A tryptophan on a β-strand, close to a short run of glycines, was the most distinctive residue of this site on DNA primase from Pseudomonadota. The starting binder, an 84-residue miniprotein, met the site with its first two helices. All structures and effects on binding described here were inferred by computation, and none was observed experimentally.

Target sequence: MPVDNSKLARWQSLDAAMVLKALADYAKEDQSYVPRLDTRSSRWHASAAGNDFEILCTGPKFWDDRANCGGGGALDLAMHLFGISFKKAARLLAERNL

Starting binder: GEDEEDEQQVVNWMKEKFEWAQEEIEEIRKRARKKGSSRAEAESRIAAIKASMARQVRKALKDNKLLRKWYRSDEGKKLRKFIQ

Predicted complex (target, then binder):
């Protein structure tokens, strides 16, 4: 296990919609979305670092249909939103007290 | 040194990401067995998870020699089969 296992475990468990709202410049839930695969899913329109995103959030997991990718945790989401490395994403999460 | 510590942290994160992908696929399969679920949507999402994992692994392998060593070892066999 890495030296920061407790941080990794915590970041992996955080709710994806909450993380999206904490990291994005703008995030708004699409109230017209009707989930088909998992009823817990919500769809969010978000803007980060000059880019627009449409993110499906399900518990700690996210999916981006436009990019055909996803992840399970705050690190994955931060790396995706900002196009940054693992190390920079971890620093960003720490700076945001996540 | 510090570069080796950074490389090891990426290796550990990749192992956890692979575990996440396996667990997510299992959850998708489990939900696909319930009435009212779309089997086609489940299969499409599983394929996308595998493709996304393959892309991320291949990108990380270019920059990380500790990851290449782990990936080529017996421990990495499951991941190699997962993304083929």
């Amino acid at each position: 296990m890495p030296v920061d296992n407790s941080k990794l475990a915590r970041w992996q468990s955080l709710d994806a919609a909450m993380v999206l709202k904490a990291l994005a410049d703008y995030a708004k839930e699409d109230q017209s979305y009707v989930p088909r695969l998992d009823t817990r899913s919500s769809r969010w329109h978000a803007s980060a670092a000059g880019n627009d995103f449409e993110i499906l959030c399900t518990g700690p997991k996210f999916w981006d249909d436009r990019a055909n990718c996803g992840g399970g945790g705050a690190l994955d989401l931060a790396m995706h939103l900002f196009g940054i490395s693992f190390k920079k994403a971890a620093r960003l999460l720490a700076e945001r007290n996540l | 040194g510090e570069d080796e510590e950074d490389e090891q942290q990426v290796v550990n994160w990749m192992k956890e990401k692979f575990e996440w992908a396996q667990e997510e696929i299992e959850e998708i399969r489990k939900r696909a067995r319930k009435k009212g679920s779309s089997r086609a949507e489940a299969e499409s999402r599983i394929a996308a998870i595998k493709a996304s994992m393959a892309r991320q692994v291949r990108k990380a392998l270019k920059d990380n020699k500790l990851l290449r060593k782990w990936y080529r070892s017996d421990e990495g066999k499951k991941l190699r089969k997962f993304i083929q």

All mutations were made in the binder. Each round was compared with the parent, the best design up to that point.

## Round 1: E16H

E16, on the first helix, only grazed target L8 and Q12. With E16H installed, the design was predicted to be a superior binder, and it became the parent. The histidine lay against target Q12 and hydrogen-bonded to it, probably filling the space better than glutamate. Binder W20 also reached target G70, and binder R45 formed a salt bridge with target D65.

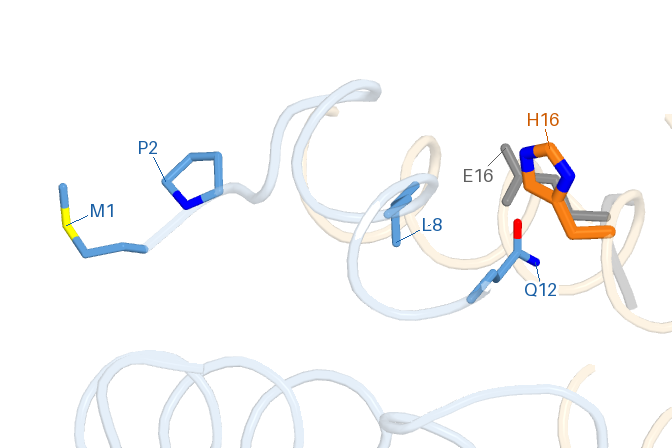
E16H beside target L8 and Q12, with the old side chain gray, the new one orange and target residues blue. These views use one predicted model apiece and draw its polar contacts as dashes; the text follows the consensus of the predictions, so the two can differ.

## Round 2: W13H

W13, on the first helix, rested on target L75, M79 and F86 and hydrogen-bonded to D76. Introduced into the binder, W13H left predicted affinity essentially conserved, and the parent was retained. Histidine gave up target M79 but kept the residue's other contacts, suggesting that a smaller ring with an NH donor could do much the same job.

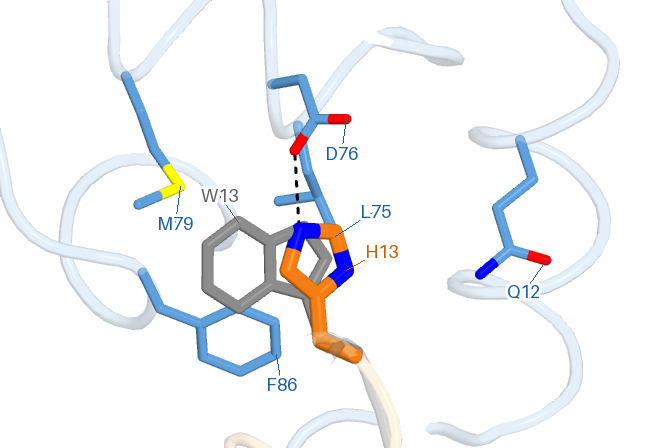
W13H with target L75, D76, M79 and F86.

## Round 3: R45E

R45, on the second helix, lay against target W63 and paired with D65. With R45E, predicted binding went down sharply, and the mutation was discarded. No reliable pose emerged, so the new contacts were unknown. Placing a carboxylate near target D65 plausibly caused repulsion.

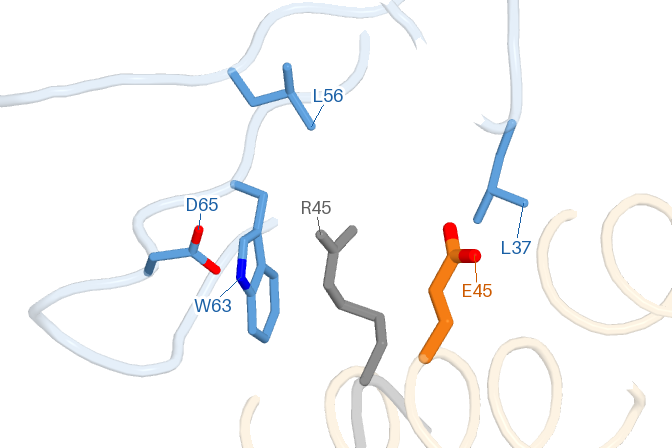
R45E near target W63 and D65.

## Round 4: H16L and R31M

H16 hydrogen-bonded to target Q12, while R31, further along the first helix, formed a salt bridge with target D38. The pair amounted to a neutral change in modelled binding and was not kept. L16 only brushed target L8 and Q12, and M31 settled on L37. The links from binder W13 to target D76 and from binder R45 to target D65 also disappeared. Either these polar contacts were dispensable or the new hydrophobic contact offset their loss.

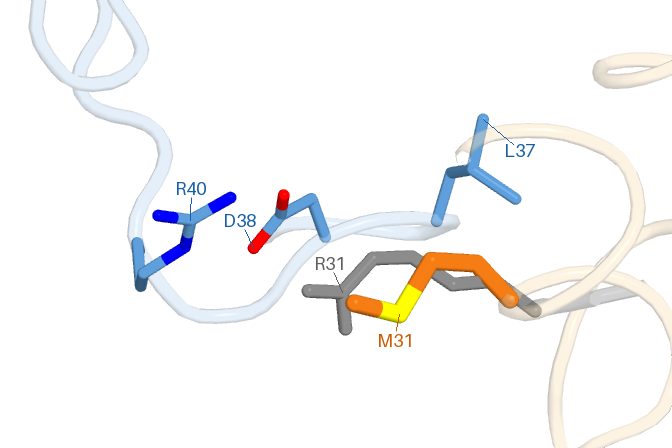
R31M with target L37, D38 and R40.

## Round 5: A42S

A42, on the second helix, had no lasting contact with the target. Given A42S, binding was expected to be unaltered, and the parent stood. Serine found no partner either, which probably explained the indifference.

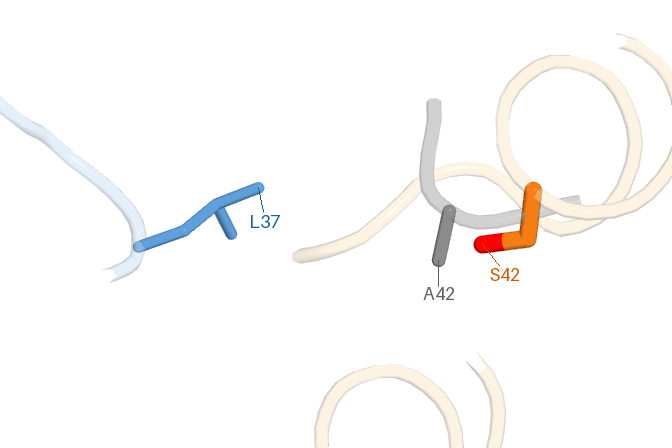
A42S and target L37.

## Round 6: S52H

S52, on the second helix, made only glancing contact with target C69. With S52H installed, the design was predicted to be a far superior binder and became the parent. Histidine pressed against target C69 and hydrogen-bonded to the G70 backbone, apparently spanning a gap too wide for serine. Binder H16 gained target G72 and binder W20 gained target W63, although the salt bridge from binder R45 was lost.

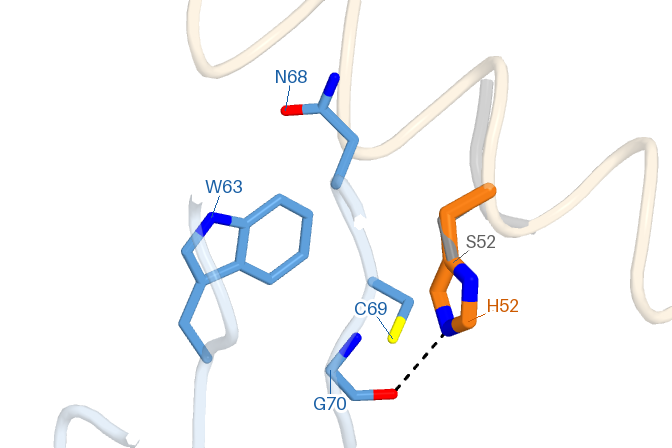
S52H with target W63, N68, C69 and G70.

## Round 7: W20H

W20, on the first helix, covered target K61, W63 and the glycines G70 to G72. Introduced into this parent, W20H severely compromised predicted affinity and was rejected. Histidine touched target Q12 instead, while binder H16 and K17 lost their hydrogen bonds to target Q12 and G70, respectively. In this background, the smaller ring seemed unable to hold the helix over the glycines.

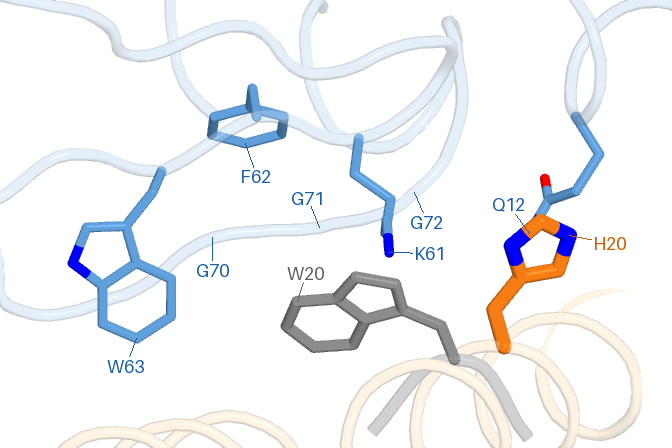
W20H with target Q12, K61, W63 and G70 to G72.

## Round 8: W13N

In this parent, W13 contacted target M79 and F86 and hydrogen-bonded to D76. With W13N, computed binding went down steeply, so tryptophan stayed. Asparagine retained only target F86, and binder Q9 and N12 lost their hydrogen bonds near the target's N-terminus. Unlike histidine, the short amide apparently could not both cover the hydrophobic patch and reach target D76.

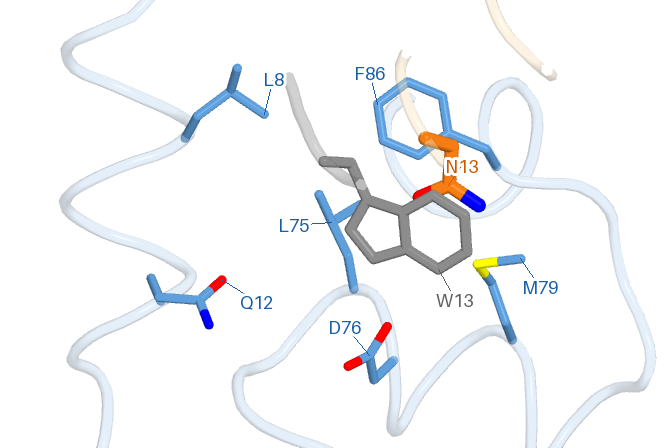
W13N with target L75, D76, M79 and F86.

## Round 9: Q9L and V10E

Early in the first helix, Q9 touched target V3, D4 and F86 and hydrogen-bonded to the V3 backbone, while V10 leaned on F86. Together, the mutations were a predicted upgrade to binding, and both were carried forward. L9 nestled among target V3, N5, L8 and F86, E10 still contacted F86, and binder W13 gained target L75. Better hydrophobic packing plausibly outweighed the lost hydrogen bond, although neither mutation was tested alone.

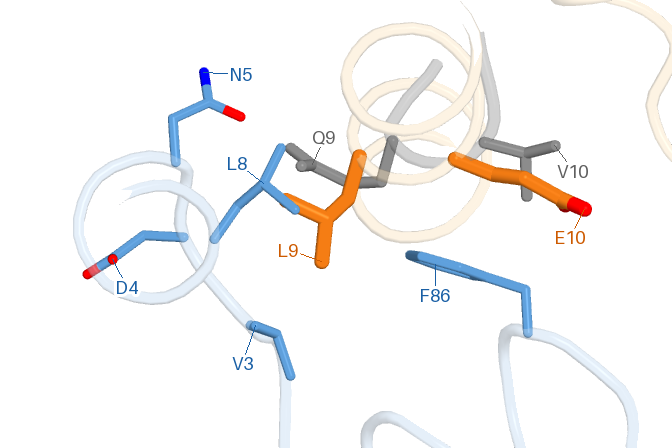
Q9L and V10E with target V3, N5, L8 and F86.

## Round 10: W20H and G36L

W20 now hydrogen-bonded to the target G71 backbone in addition to its earlier contacts, whereas G36, in a binder loop, had no steady partner. Given both mutations, binding was expected to be diminished, and neither was kept. H20 held only target K61 and G72, and L36 skimmed target R36 and L37. Binder W13 and K17 lost hydrogen bonds to target D76 and G70, respectively. A looser fit around the glycines may have contributed, but the two mutations' effects could not be separated.

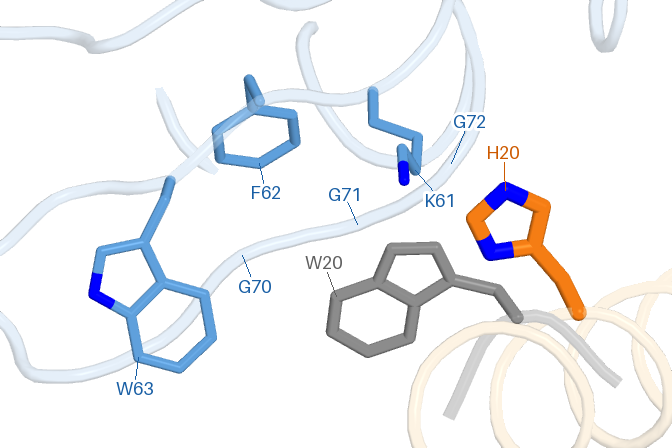
W20H with target K61, W63 and G70 to G72.

## Round 11: E27K and K30A

E27 and K30, both on the first helix, made no persistent target contacts. With E27K and K30A installed, the design was predicted to be an equivalent binder, and the parent remained. A30 stayed clear of the target. K27 brought a like charge near target K61, perhaps balanced by a new salt bridge between K61 and binder E23.

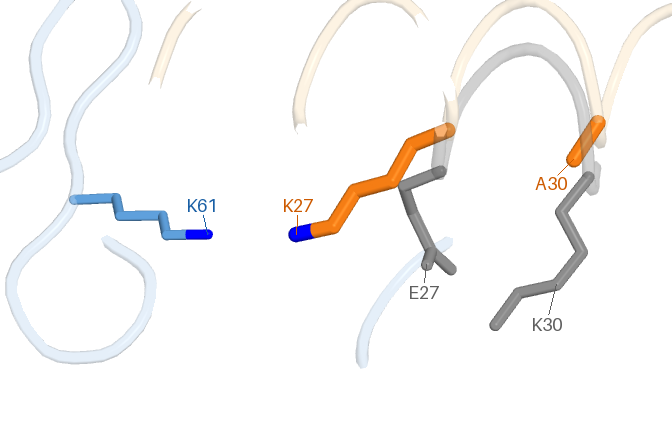
E27K and K30A with target K61.

## Round 12: W20H

The tryptophan spanning target K61, W63 and the glycines was next replaced on its own. Introduced into the current parent, W20H gave a predicted affinity that was roughly conserved, and it was not adopted. Histidine stayed on target K61, G71 and G72, although binder K17 and H52 lost their hydrogen bonds to target G70. The contrast with round 7 suggested that L9 and E10 helped steady the helix, but the contacts did not fully explain the differing results for W20H.

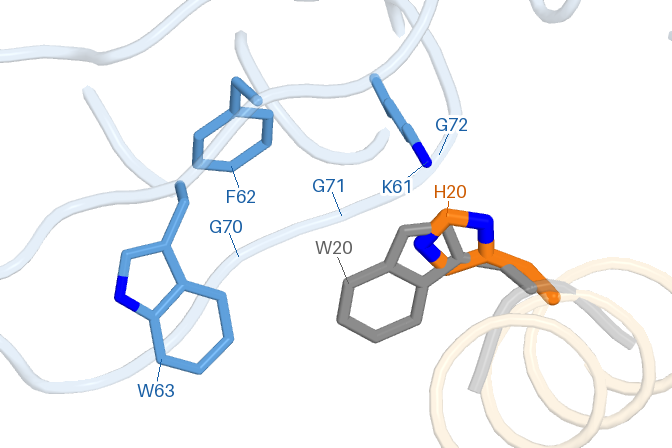
W20H alongside target K61, W63 and G70 to G72.

## Round 13: K17R

K17, on the first helix, formed a salt bridge with target D76 and a hydrogen bond to the G70 backbone. With K17R, modelled binding stayed put, and lysine was retained. Arginine reproduced both interactions, though binder H52 lost its bond to target G70. Either long cationic side chain appeared to serve.

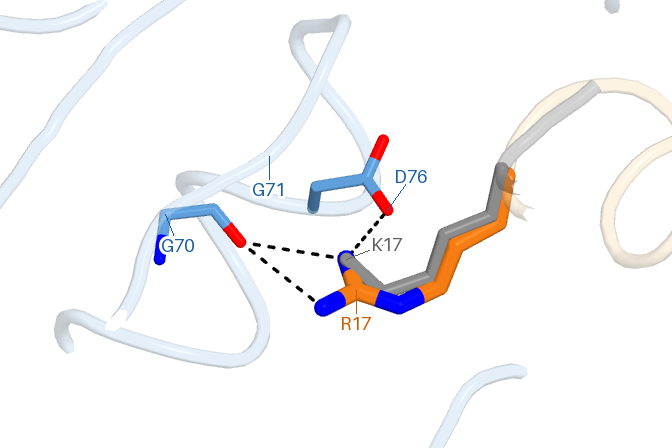
K17R with target G70, G71 and D76.

## Round 14: E2L and E10M

E2, at the binder's N-terminus, had no stable contact, and E10 lay on target F86. The combination was a predicted downgrade to binding and was dropped. L2 reached target K87, M10 remained on F86, and binder D6 gained a salt bridge with target K87. These added contacts did not account for the decline.

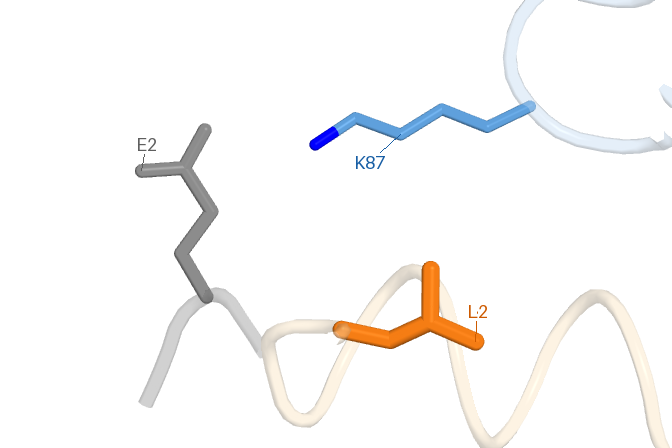
E2L and target K87, with the old binder superimposed on the new pose.

## Round 15: W13I and H52I

W13 sat on target L75, M79 and F86 and H52 on C69, with hydrogen bonds to target D76 and G70, respectively. Given W13I and H52I, binding was expected to be greatly diminished, and the parent was kept. I13 touched target L8, L75 and F86 and I52 still met C69, but isoleucine side chains cannot hydrogen-bond. The pose shifted, and binder H16 left target Q12. Losing both polar rings probably unseated the binder, though the share of each was unknown.

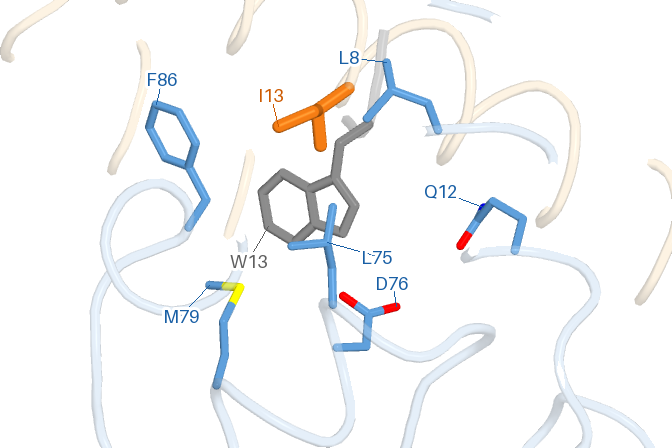
W13I with target L8, L75, D76, M79 and F86.

## Round 16: W13H and G36L

W13 bridged the target's hydrophobic patch and D76, while loop residue G36 lacked a regular partner. With W13H and G36L installed, the design was predicted to be an equivalent binder and did not replace the parent. H13 again kept target L75, F86 and the D76 hydrogen bond, and L36 barely reached target R36 and L37. As in round 2, histidine seemed an adequate substitute.

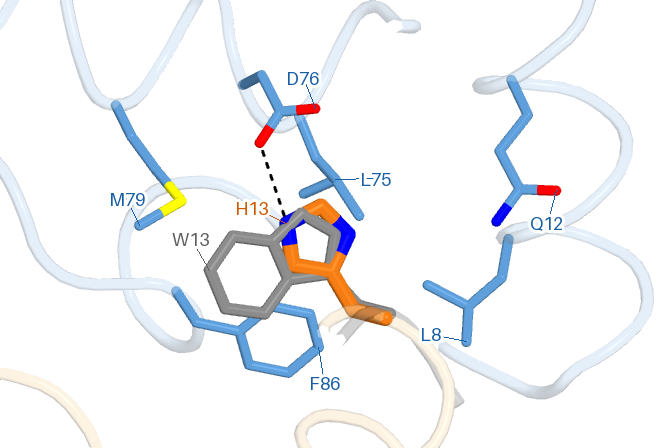
W13H alongside target L75, D76, M79 and F86.

## Round 17: D3E

D3, near the start of the first helix, had no sustained target contact. Introduced into the binder, D3E left computed affinity about the same and was not kept. Glutamate preserved the charge and likewise found no partner, so it probably changed little.

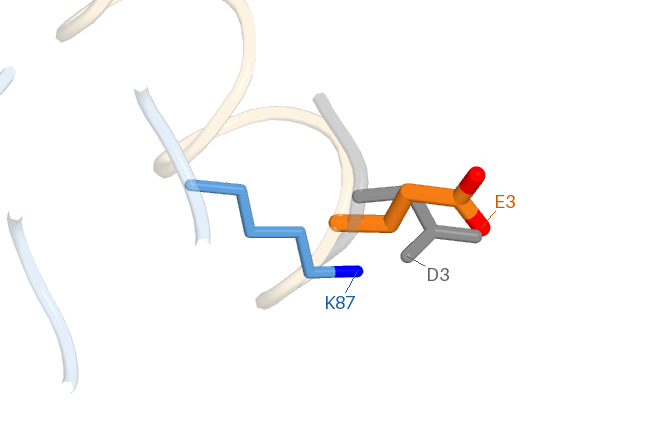
D3E and target K87.

## The final design and the target's preferences

The best design was the parent established in round 9, carrying Q9L, V10E, E16H and S52H. It was predicted to bind far better than the starting design, with a confidently modelled interface.

Final binder: GEDEEDEQLEVNWMKHKFEWAQEEIEEIRKRARKKGSSRAEAESRIAAIKAHMARQVRKALKDNKLLRKWYRSDEGKKLRKFIQ

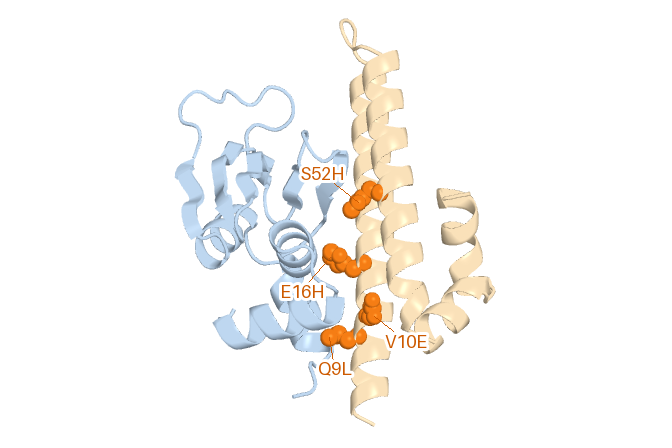
The final complex, with the target pale blue, the binder pale orange and side chains that differ from the start as orange spheres.

Around target F86, the predictions favored leucine at binder position 9, tested only together with glutamate at 10, and a hydrogen-bonding ring at 13, either tryptophan or histidine, able to reach target D76. Histidine at 16 suited target Q12, although leucine was tolerated alongside R31M. Lysine or arginine at 17 linked target D76 to the G70 backbone.

Along the target's glycine run, where the absence of side chains leaves the backbone accessible, the predictions favored rings. Histidine at binder position 52 gave the largest gain, and tryptophan at 20 was more dependable than histidine, whose effect varied with the background. Binder A48 and I49 against target W63, and binder E24 paired with target K61, completed this face but were never varied.

The predictions argued against glutamate at binder position 45, asparagine at 13, isoleucine at both 13 and 52, and E2L combined with E10M. Mutations at positions 3, 27, 30 and 42, which lacked steady target contacts, offered no predicted benefit.